Fitting an antibody to a charged patch on a ferredoxin

How does an antibody grip a surface where a tyrosine and a leucine sit among lysines, arginines, glutamates and asparagines? It has to cover the greasy side chains while compensating the polar ones for the water they lose. That is the problem posed by this site on the ferredoxin subunit of 3-phenylpropionate/trans-cinnamate dioxygenase from Ekhidna.

Target sequence: MKVKLFESQAKAKEVLNDNEPRLVRAEGKEICIVRKGERIFAFQDACAHMGENLHKGKTNYLNEIVCPLHTYRFNMKTGEEAEQRCKSLKVYDIITDSEGIHLEI

Starting antibody Fv: VH: EVQLVQSGAEVKKPGSSVKVSCKASGGSSRNQFISWVRQAPGQGLEWMGVIDIDDGLPNYAQKFQGRVTITADESTSTAYMELSSLRSEDTAVYYCARIDRSAPALAYWGQGTLVTVSS VL: NFMLTQPHSVSESPGKTVTISCTRSSGSIRSYIVQWYQQRPGSAPTTVIYESKKLASGVPDRFSGSIDSSSNSASLTISGLKTEDEADYYCQSESHESMEAVFGGGTKLTVL

The two are predicted to dock like this:
């Protein structure tokens, strides 16, 4: 199922600051998104360790989302925790087409 | 046993560009990050940027933004650093280093590439 | 953006203990990972401490890392100092906002 996030790359860049986590609510799910250039990462907002909100966290120079509670680090592309101490995050595909930029749930 | 082999020394004129290569071998092919660090003669280490070999997404130090381009060729496990608009203060040894994501230190270093910028 | 400030040089006698400081100019140092590297003349750096306090493989346990929130600094401590410890030492940390790593200016350790 596709949910349109943005009409274009230009609109995405206008709305989303680079590397700044943001919360999206779609289809009863809370999803954290992060834009880096023209790429958008999308993953579950609940930290897989203790459920803390990842959109309240920070990114780092290794393209990881860092949980604000216990500093667990998750790869934004794969959802994998850096030391494999907990489950991977569910990650979501971003699809760009002539209609815009979409989140696939 | 991870190894990083860099391209050879270069002599460049001011205003030109240099492109240094760094070929990684050994170790896991997943979760490979290659960082670029330079060191001018008698000076300290200076972080330039990093790239994920798997997807080609770089992060740059602000000081080099606009002059540095870091790229990767996943098929050859090779990273490249290109520095443009060279000046004499860009004379340095340029190191590549691999970051293991699970232990996020610069654990494996190339031999270094001397780039000399002189008129 | 931020800076990491290290003393330019330190010296101490064999068998003694030395501490090298690394002070962060902005942002709480406790919120960031700090690494320590050793560089001998003519060689690439090697990792000594990662994730602020963890010893890299093959590093003697007389090396240790610590964080002091009150001074906003990290420290590398070398006890039982040996002549082979004579090297340059660099701290490194990160900025989450700019997505970069940053090195300290380096400290030359002399063992006399």

All structures and binding effects here are inferred by computation, not observed in experiments. Numbering runs sequentially along each chain. Antibody residues are marked VH or VL, and unmarked residues belong to the target. Each mutant is made from, and compared with, the best design so far.

1. With VL E94S + E100K, predicted affinity falls sharply. In CDR-L3, VL Glu94 originally rests against the target's Tyr61, while VL Glu100 only grazes it. The mutant removes two negative charges and adds a positive one, but it yields no reliable bound structure, and neither replacement can be singled out.

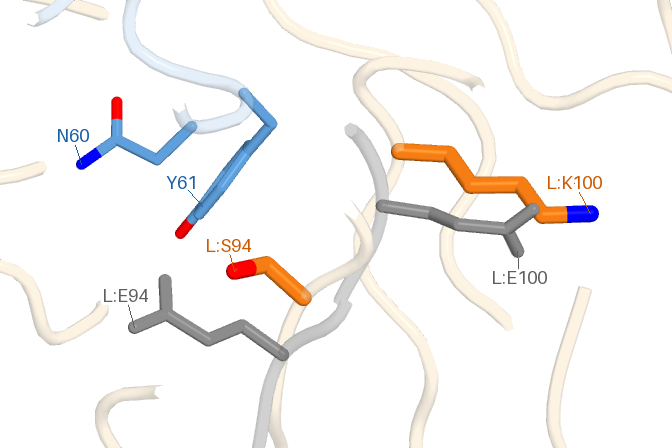
VL E94S + E100K near Asn60 and Tyr61, with old side chains in gray, new ones in orange and target residues in blue. Each close-up shows one of several predicted models, with close polar atoms joined by dashes; some don't hold up in repeat predictions, and the text doesn't count them.

2. VL E94H + M99L is predicted to be harmful. The histidine still lies against Tyr61. VL Met99 touches Asn19, Thr59, Asn60 and Asn63, whereas the leucine touches Asn19, Asn60 and Tyr61. VH Arg101 also loses its packing against Glu64 and Asn75, so the cost may extend beyond the altered loop.

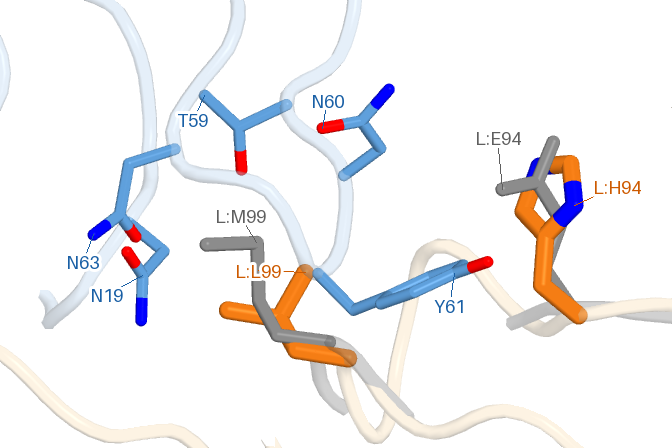
VL E94H + M99L with the target's Asn19, Thr59, Asn60, Tyr61 and Asn63.

3. Predicted affinity falls with VH N59D. This CDR-H2 asparagine hydrogen-bonds to Lys36, Asn63 and the backbone of Tyr61. Aspartate forms salt bridges with Lys36 and Arg39 instead, while VH Leu57 leaves Phe41 and VH Pro58 loses its backbone bond to Lys36. An amide can both donate and accept hydrogen bonds, which may suit this spot better than a charge.

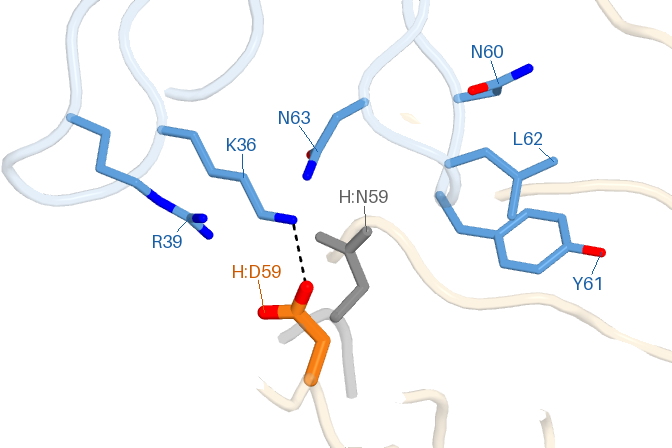
VH N59D among the target's Lys36, Arg39, Tyr61 and Asn63.

4. VH N31V + D55E + VL A101Y is predicted to be harmful. Beforehand, VH Asn31 hardly reaches the target, VH Asp55 pairs with Arg39 and Lys77, and VL Ala101 sits against Tyr61. A longer acid could misplace the salt bridges, or the new ring could crowd Tyr61, but the mutant cannot be placed confidently enough to tell.

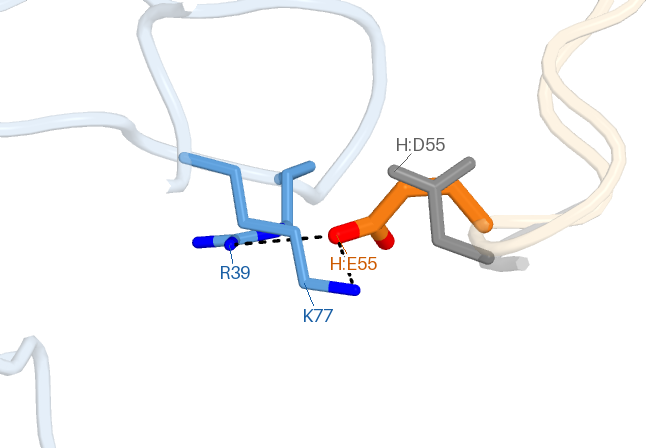
VH D55E beside the target's Arg39 and Lys77.

5. VH P104L leaves predicted affinity about level. The CDR-H3 proline leans on Arg73. Leucine keeps that contact, reaches Tyr61 and Leu62, and makes a backbone hydrogen bond to Tyr61. However, VH Arg101 stops packing against Glu64 and Asn75, perhaps cancelling the gain. The proline stays.

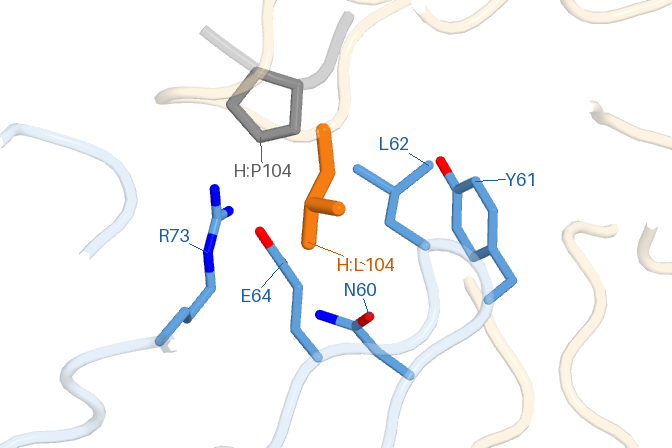
VH P104L with the target's Tyr61, Leu62, Glu64 and Arg73.

6. VL E94F is predicted to be very harmful. An aromatic ring might seem a natural partner for Tyr61, yet no dependable binding geometry emerges. Since this replacement comes alone, it suggests that the glutamate's charge or slimmer shape matters beside that tyrosine.

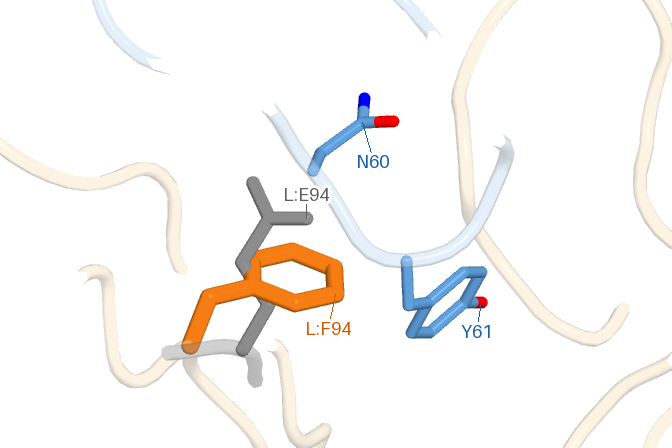
VL E94F next to the target's Asn60 and Tyr61.

7. For VH F33G + D52E + R101N, predicted affinity falls. Glycine gives up the phenylalanine's contact with Leu62, and the longer acid at VH 52 loses the salt bridge to Lys77. VH Arg101, which pairs with Glu64 and hydrogen-bonds to Arg73 and Glu80, becomes an asparagine that merely brushes Ala82 and Glu83. Any of these losses could contribute.

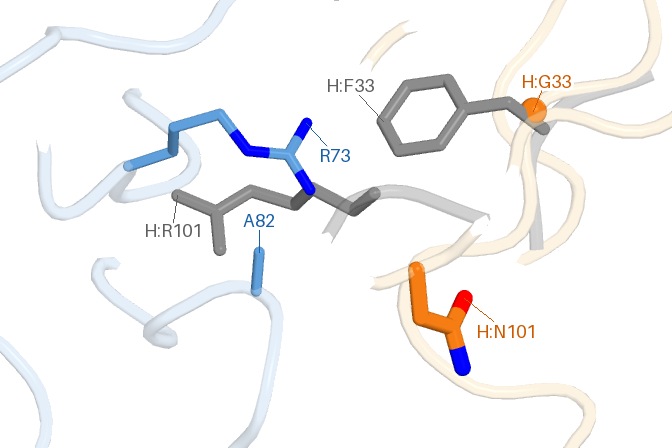
VH F33G + R101N with the target's Arg73 and Ala82, the earlier antibody overlaid on the new pose.

8. Predicted affinity falls steeply with VH N59I. Isoleucine's side chain cannot reproduce the asparagine's hydrogen bonds to Lys36, Asn63 and Tyr61, and the modelled complex becomes uncertain. A branched hydrocarbon probably leaves those polar partners poorly satisfied.

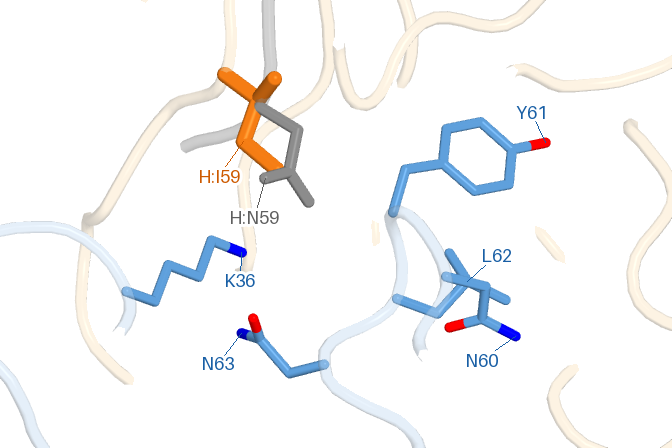
VH N59I among the target's Lys36, Tyr61 and Asn63.

9. VH V50F + N59Y is predicted to be strongly harmful. Both original residues contact Tyr61, the valine by packing and the asparagine by a hydrogen bond. Two large rings may overfill that space, though there is no trustworthy bound structure to confirm it.

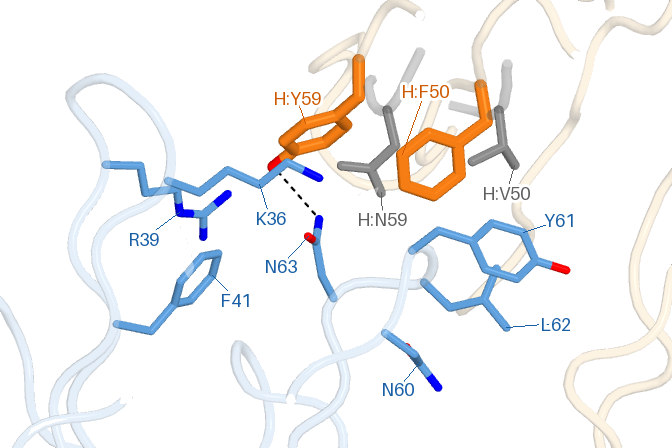
VH V50F + N59Y with the target's Lys36, Phe41, Tyr61 and Asn63.

10. VH N31K + N59V + VL E51K is predicted to be harmless, with no clear gain. VH Val59 touches Lys36 without the asparagine's hydrogen bonds, VH Lys31 stays peripheral, and VH Asp52 loses its bridge to Lys77. In CDR-L2, however, the like-charge pairing of VL Glu51 with Glu83 becomes a salt bridge, which may offset the losses. The mutant is not kept.

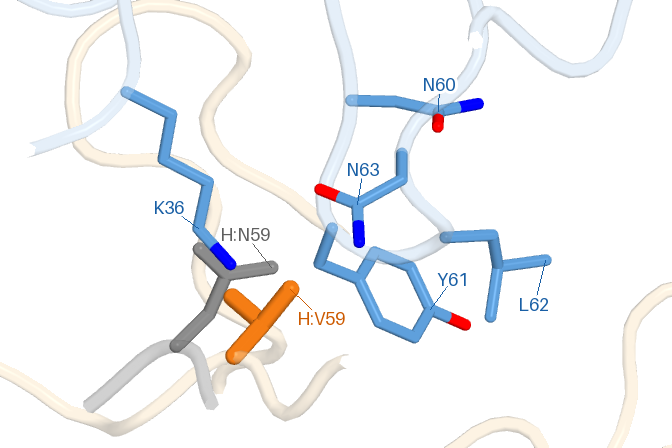
VH N59V near the target's Lys36, Tyr61 and Asn63.

11. With VH L57V + VL M99Y, predicted affinity falls a long way. VH Leu57 normally covers Lys36 and Phe41, and VL Met99 lies among Thr59 and nearby asparagines. Valine may be too short or tyrosine too bulky, but the mutant's placement is too uncertain to say.

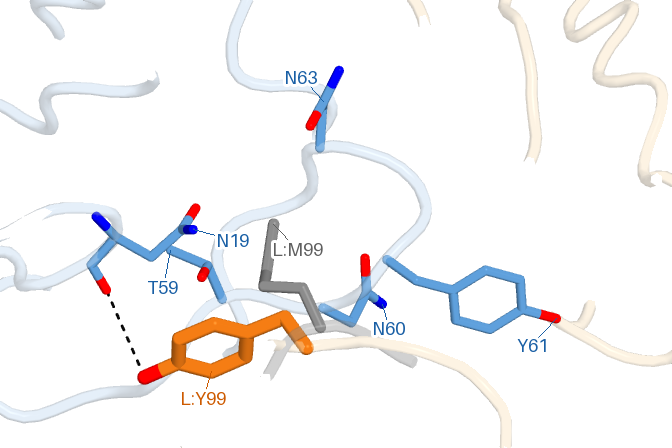
VL M99Y with the target's Asn19, Thr59, Asn60 and Asn63.

12. Predicted affinity hardly moves with VH S102D. The serine skims Arg73, Ala82 and Glu83. Aspartate brings a negative charge close to Glu80, while elsewhere VH Asp54 gains a salt bridge to Lys77. These effects may balance, and the starting antibody remains the best design so far.

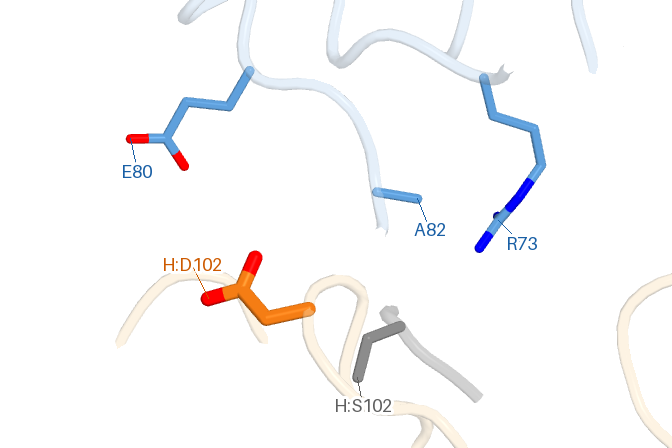
VH S102D beside the target's Arg73, Glu80 and Ala82.

13. Predicted affinity rises with VL M99T. Threonine keeps the contact with Asn19 but gives up Thr59, Asn60 and Asn63, so contacts alone do not explain the gain. A small polar side chain may simply sit more comfortably in this polar corner. The replacement is carried forward.

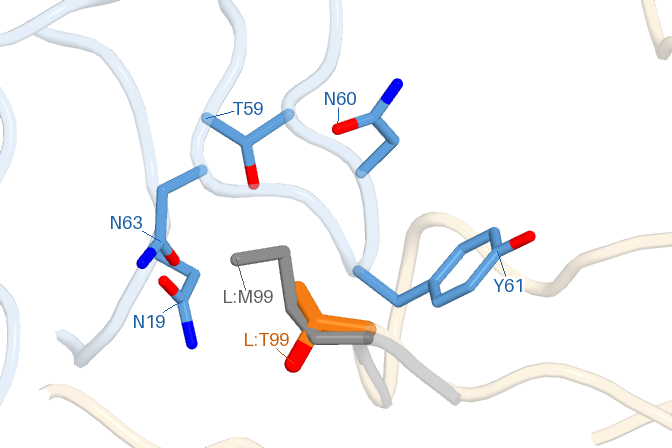
VL M99T among the target's Asn19, Thr59, Asn60 and Asn63.

14. VH P58A + VL S98L is predicted to be helpful. VL Ser98 has no lasting contact, whereas leucine nestles against Lys58, Asn60 and Val66 and bonds backbone to backbone with Tyr61. VH 58 loses its backbone bond to Lys36, and VH Arg101 loses its bonds to Glu64 and Arg73. The new packing plausibly outweighs these losses, although neither replacement is tested alone. Both join VL M99T in the best design so far.

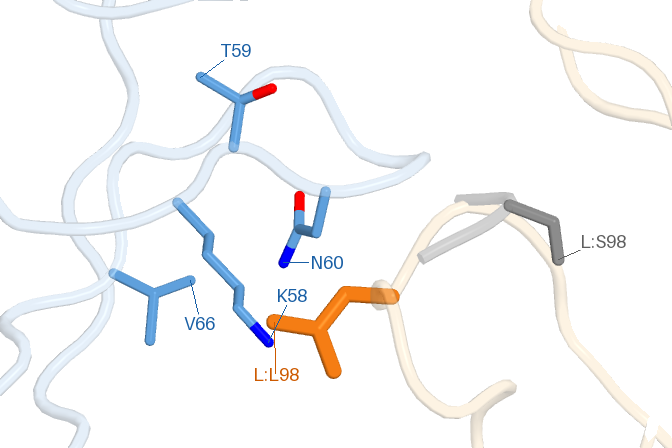
VL S98L with the target's Lys58, Thr59, Asn60 and Val66, the earlier antibody overlaid on the new pose.

15. With VH D55N + VL A101S, predicted affinity falls. The neutral asparagine touches Lys77 but cannot keep the aspartate's salt bridges to it and Arg39, while VL Ser101 still meets Tyr61. The antibody shifts, gaining hydrogen bonds elsewhere but separating VH Asp52 from Lys77. Lost charge pairing is a likely cause, though the serine may contribute.

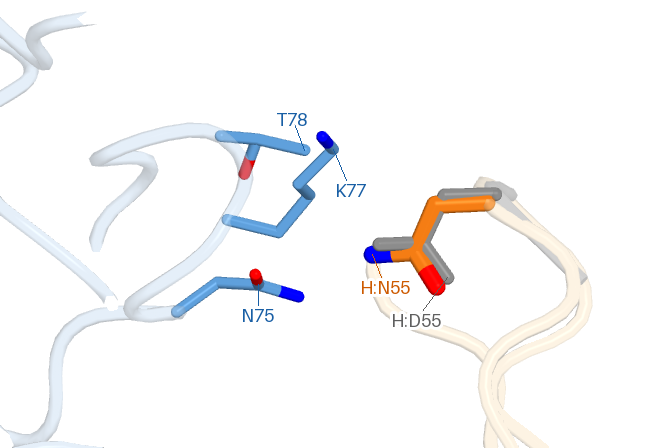
VH D55N near the target's Asn75, Lys77 and Thr78, with the earlier antibody superimposed on the new pose.

16. VH R101K + VL L98S is predicted to be severely harmful. In the best design so far, VH Arg101 forms a salt bridge with Glu80, whereas lysine makes only glancing contacts. Restoring VL Ser98 removes the leucine's packing and the backbone bond to Tyr61. Both loops lose contacts at once, so their shares of the damage are unknown.

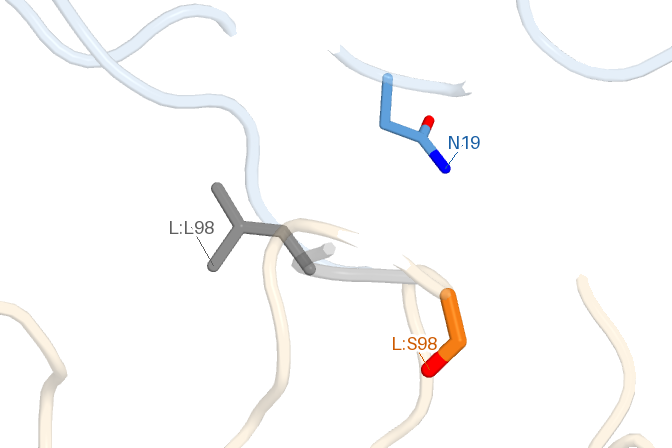
VL L98S and the target's Asn19, with the earlier antibody superimposed on the new pose.

17. VL E94D leaves predicted affinity essentially unchanged. By now the glutamate only grazes Tyr61, and aspartate both packs against it and hydrogen-bonds to it. VH Arg101 also regains its bonds to Glu64 and Arg73. Why this brings no gain is unclear, but either acid appears acceptable. The glutamate is retained.

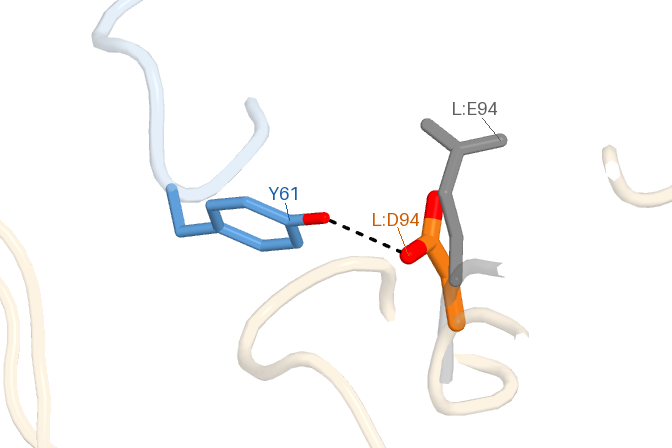
VL E94D beside the target's Tyr61.

18. Predicted affinity rises with VH S102A + P104A + VL V34I. VH Ala102 gains a backbone hydrogen bond to Arg73, VH Ala104 eases away from that residue, and VL 34 makes no steady contact before or after. VH Arg101 recovers its bonds to Glu64 and Arg73, and the backbone of VH Ala58 bonds to Lys36. CDR-H3 may settle better with the alanines, though an indirect effect of the isoleucine is also possible. All three are kept.

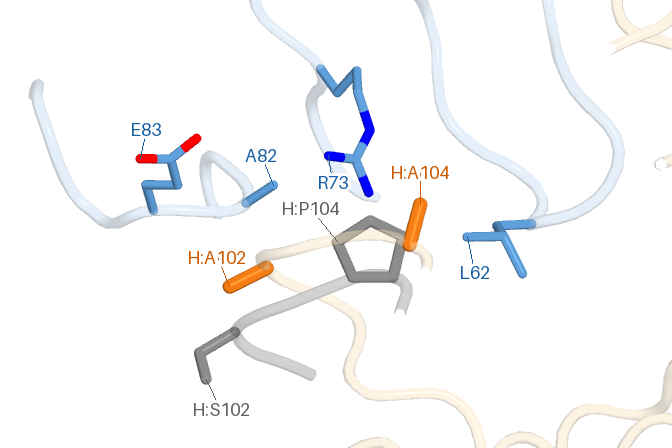
VH S102A + P104A with the target's Leu62, Arg73, Ala82 and Glu83.

The best design overall carries VH P58A + S102A + P104A and VL V34I + S98L + M99T, and its predicted affinity is far above that of the starting antibody.

Final design: VH: EVQLVQSGAEVKKPGSSVKVSCKASGGSSRNQFISWVRQAPGQGLEWMGVIDIDDGLANYAQKFQGRVTITADESTSTAYMELSSLRSEDTAVYYCARIDRAAAALAYWGQGTLVTVSS VL: NFMLTQPHSVSESPGKTVTISCTRSSGSIRSYIIQWYQQRPGSAPTTVIYESKKLASGVPDRFSGSIDSSSNSASLTISGLKTEDEADYYCQSESHELTEAVFGGGTKLTVL

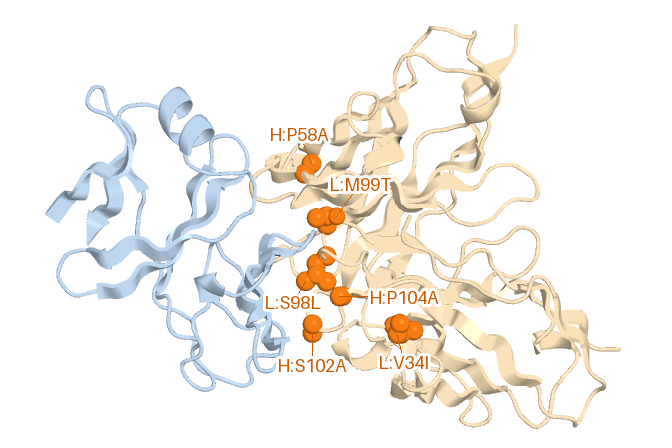
The whole final complex, with the target in pale blue, the antibody in pale orange and side chains that differ from the start as orange spheres.

The predictions favor a binder that surrounds Tyr61 and Leu62. In the confidently modelled final interface, VH Trp47, VH Val50, VL Glu94 and VL Ala101 enclose the tyrosine, while VH Phe33 and VH Ile99 cover the leucine. Nearby, the preferred side chains are a hydrogen-bonding amide at VH 59, an acid at VL 94, a leucine at VL 98 to reach Val66, and the small, polar threonine at VL 99.

Around that core, the models favor matched charges: VH Asp52 and VH Asp55 facing the basic patch of Lys77 and Arg39, VH Arg101 facing Glu64, VH Arg30 facing Glu80, and VL Glu97 facing Lys58. Small residues at VH 102 and VH 104 accompany backbone bonding from CDR-H3 to Arg73.

The clearest things to avoid are phenylalanine at VL 94 and isoleucine or aspartate at VH 59. Combined replacements also argue, less directly, against crowding Tyr61 with new rings or disturbing VH Asp55 and VH Arg101. An added contact is worth judging by what happens to the rest of the interface, since it often leaves predicted affinity no higher.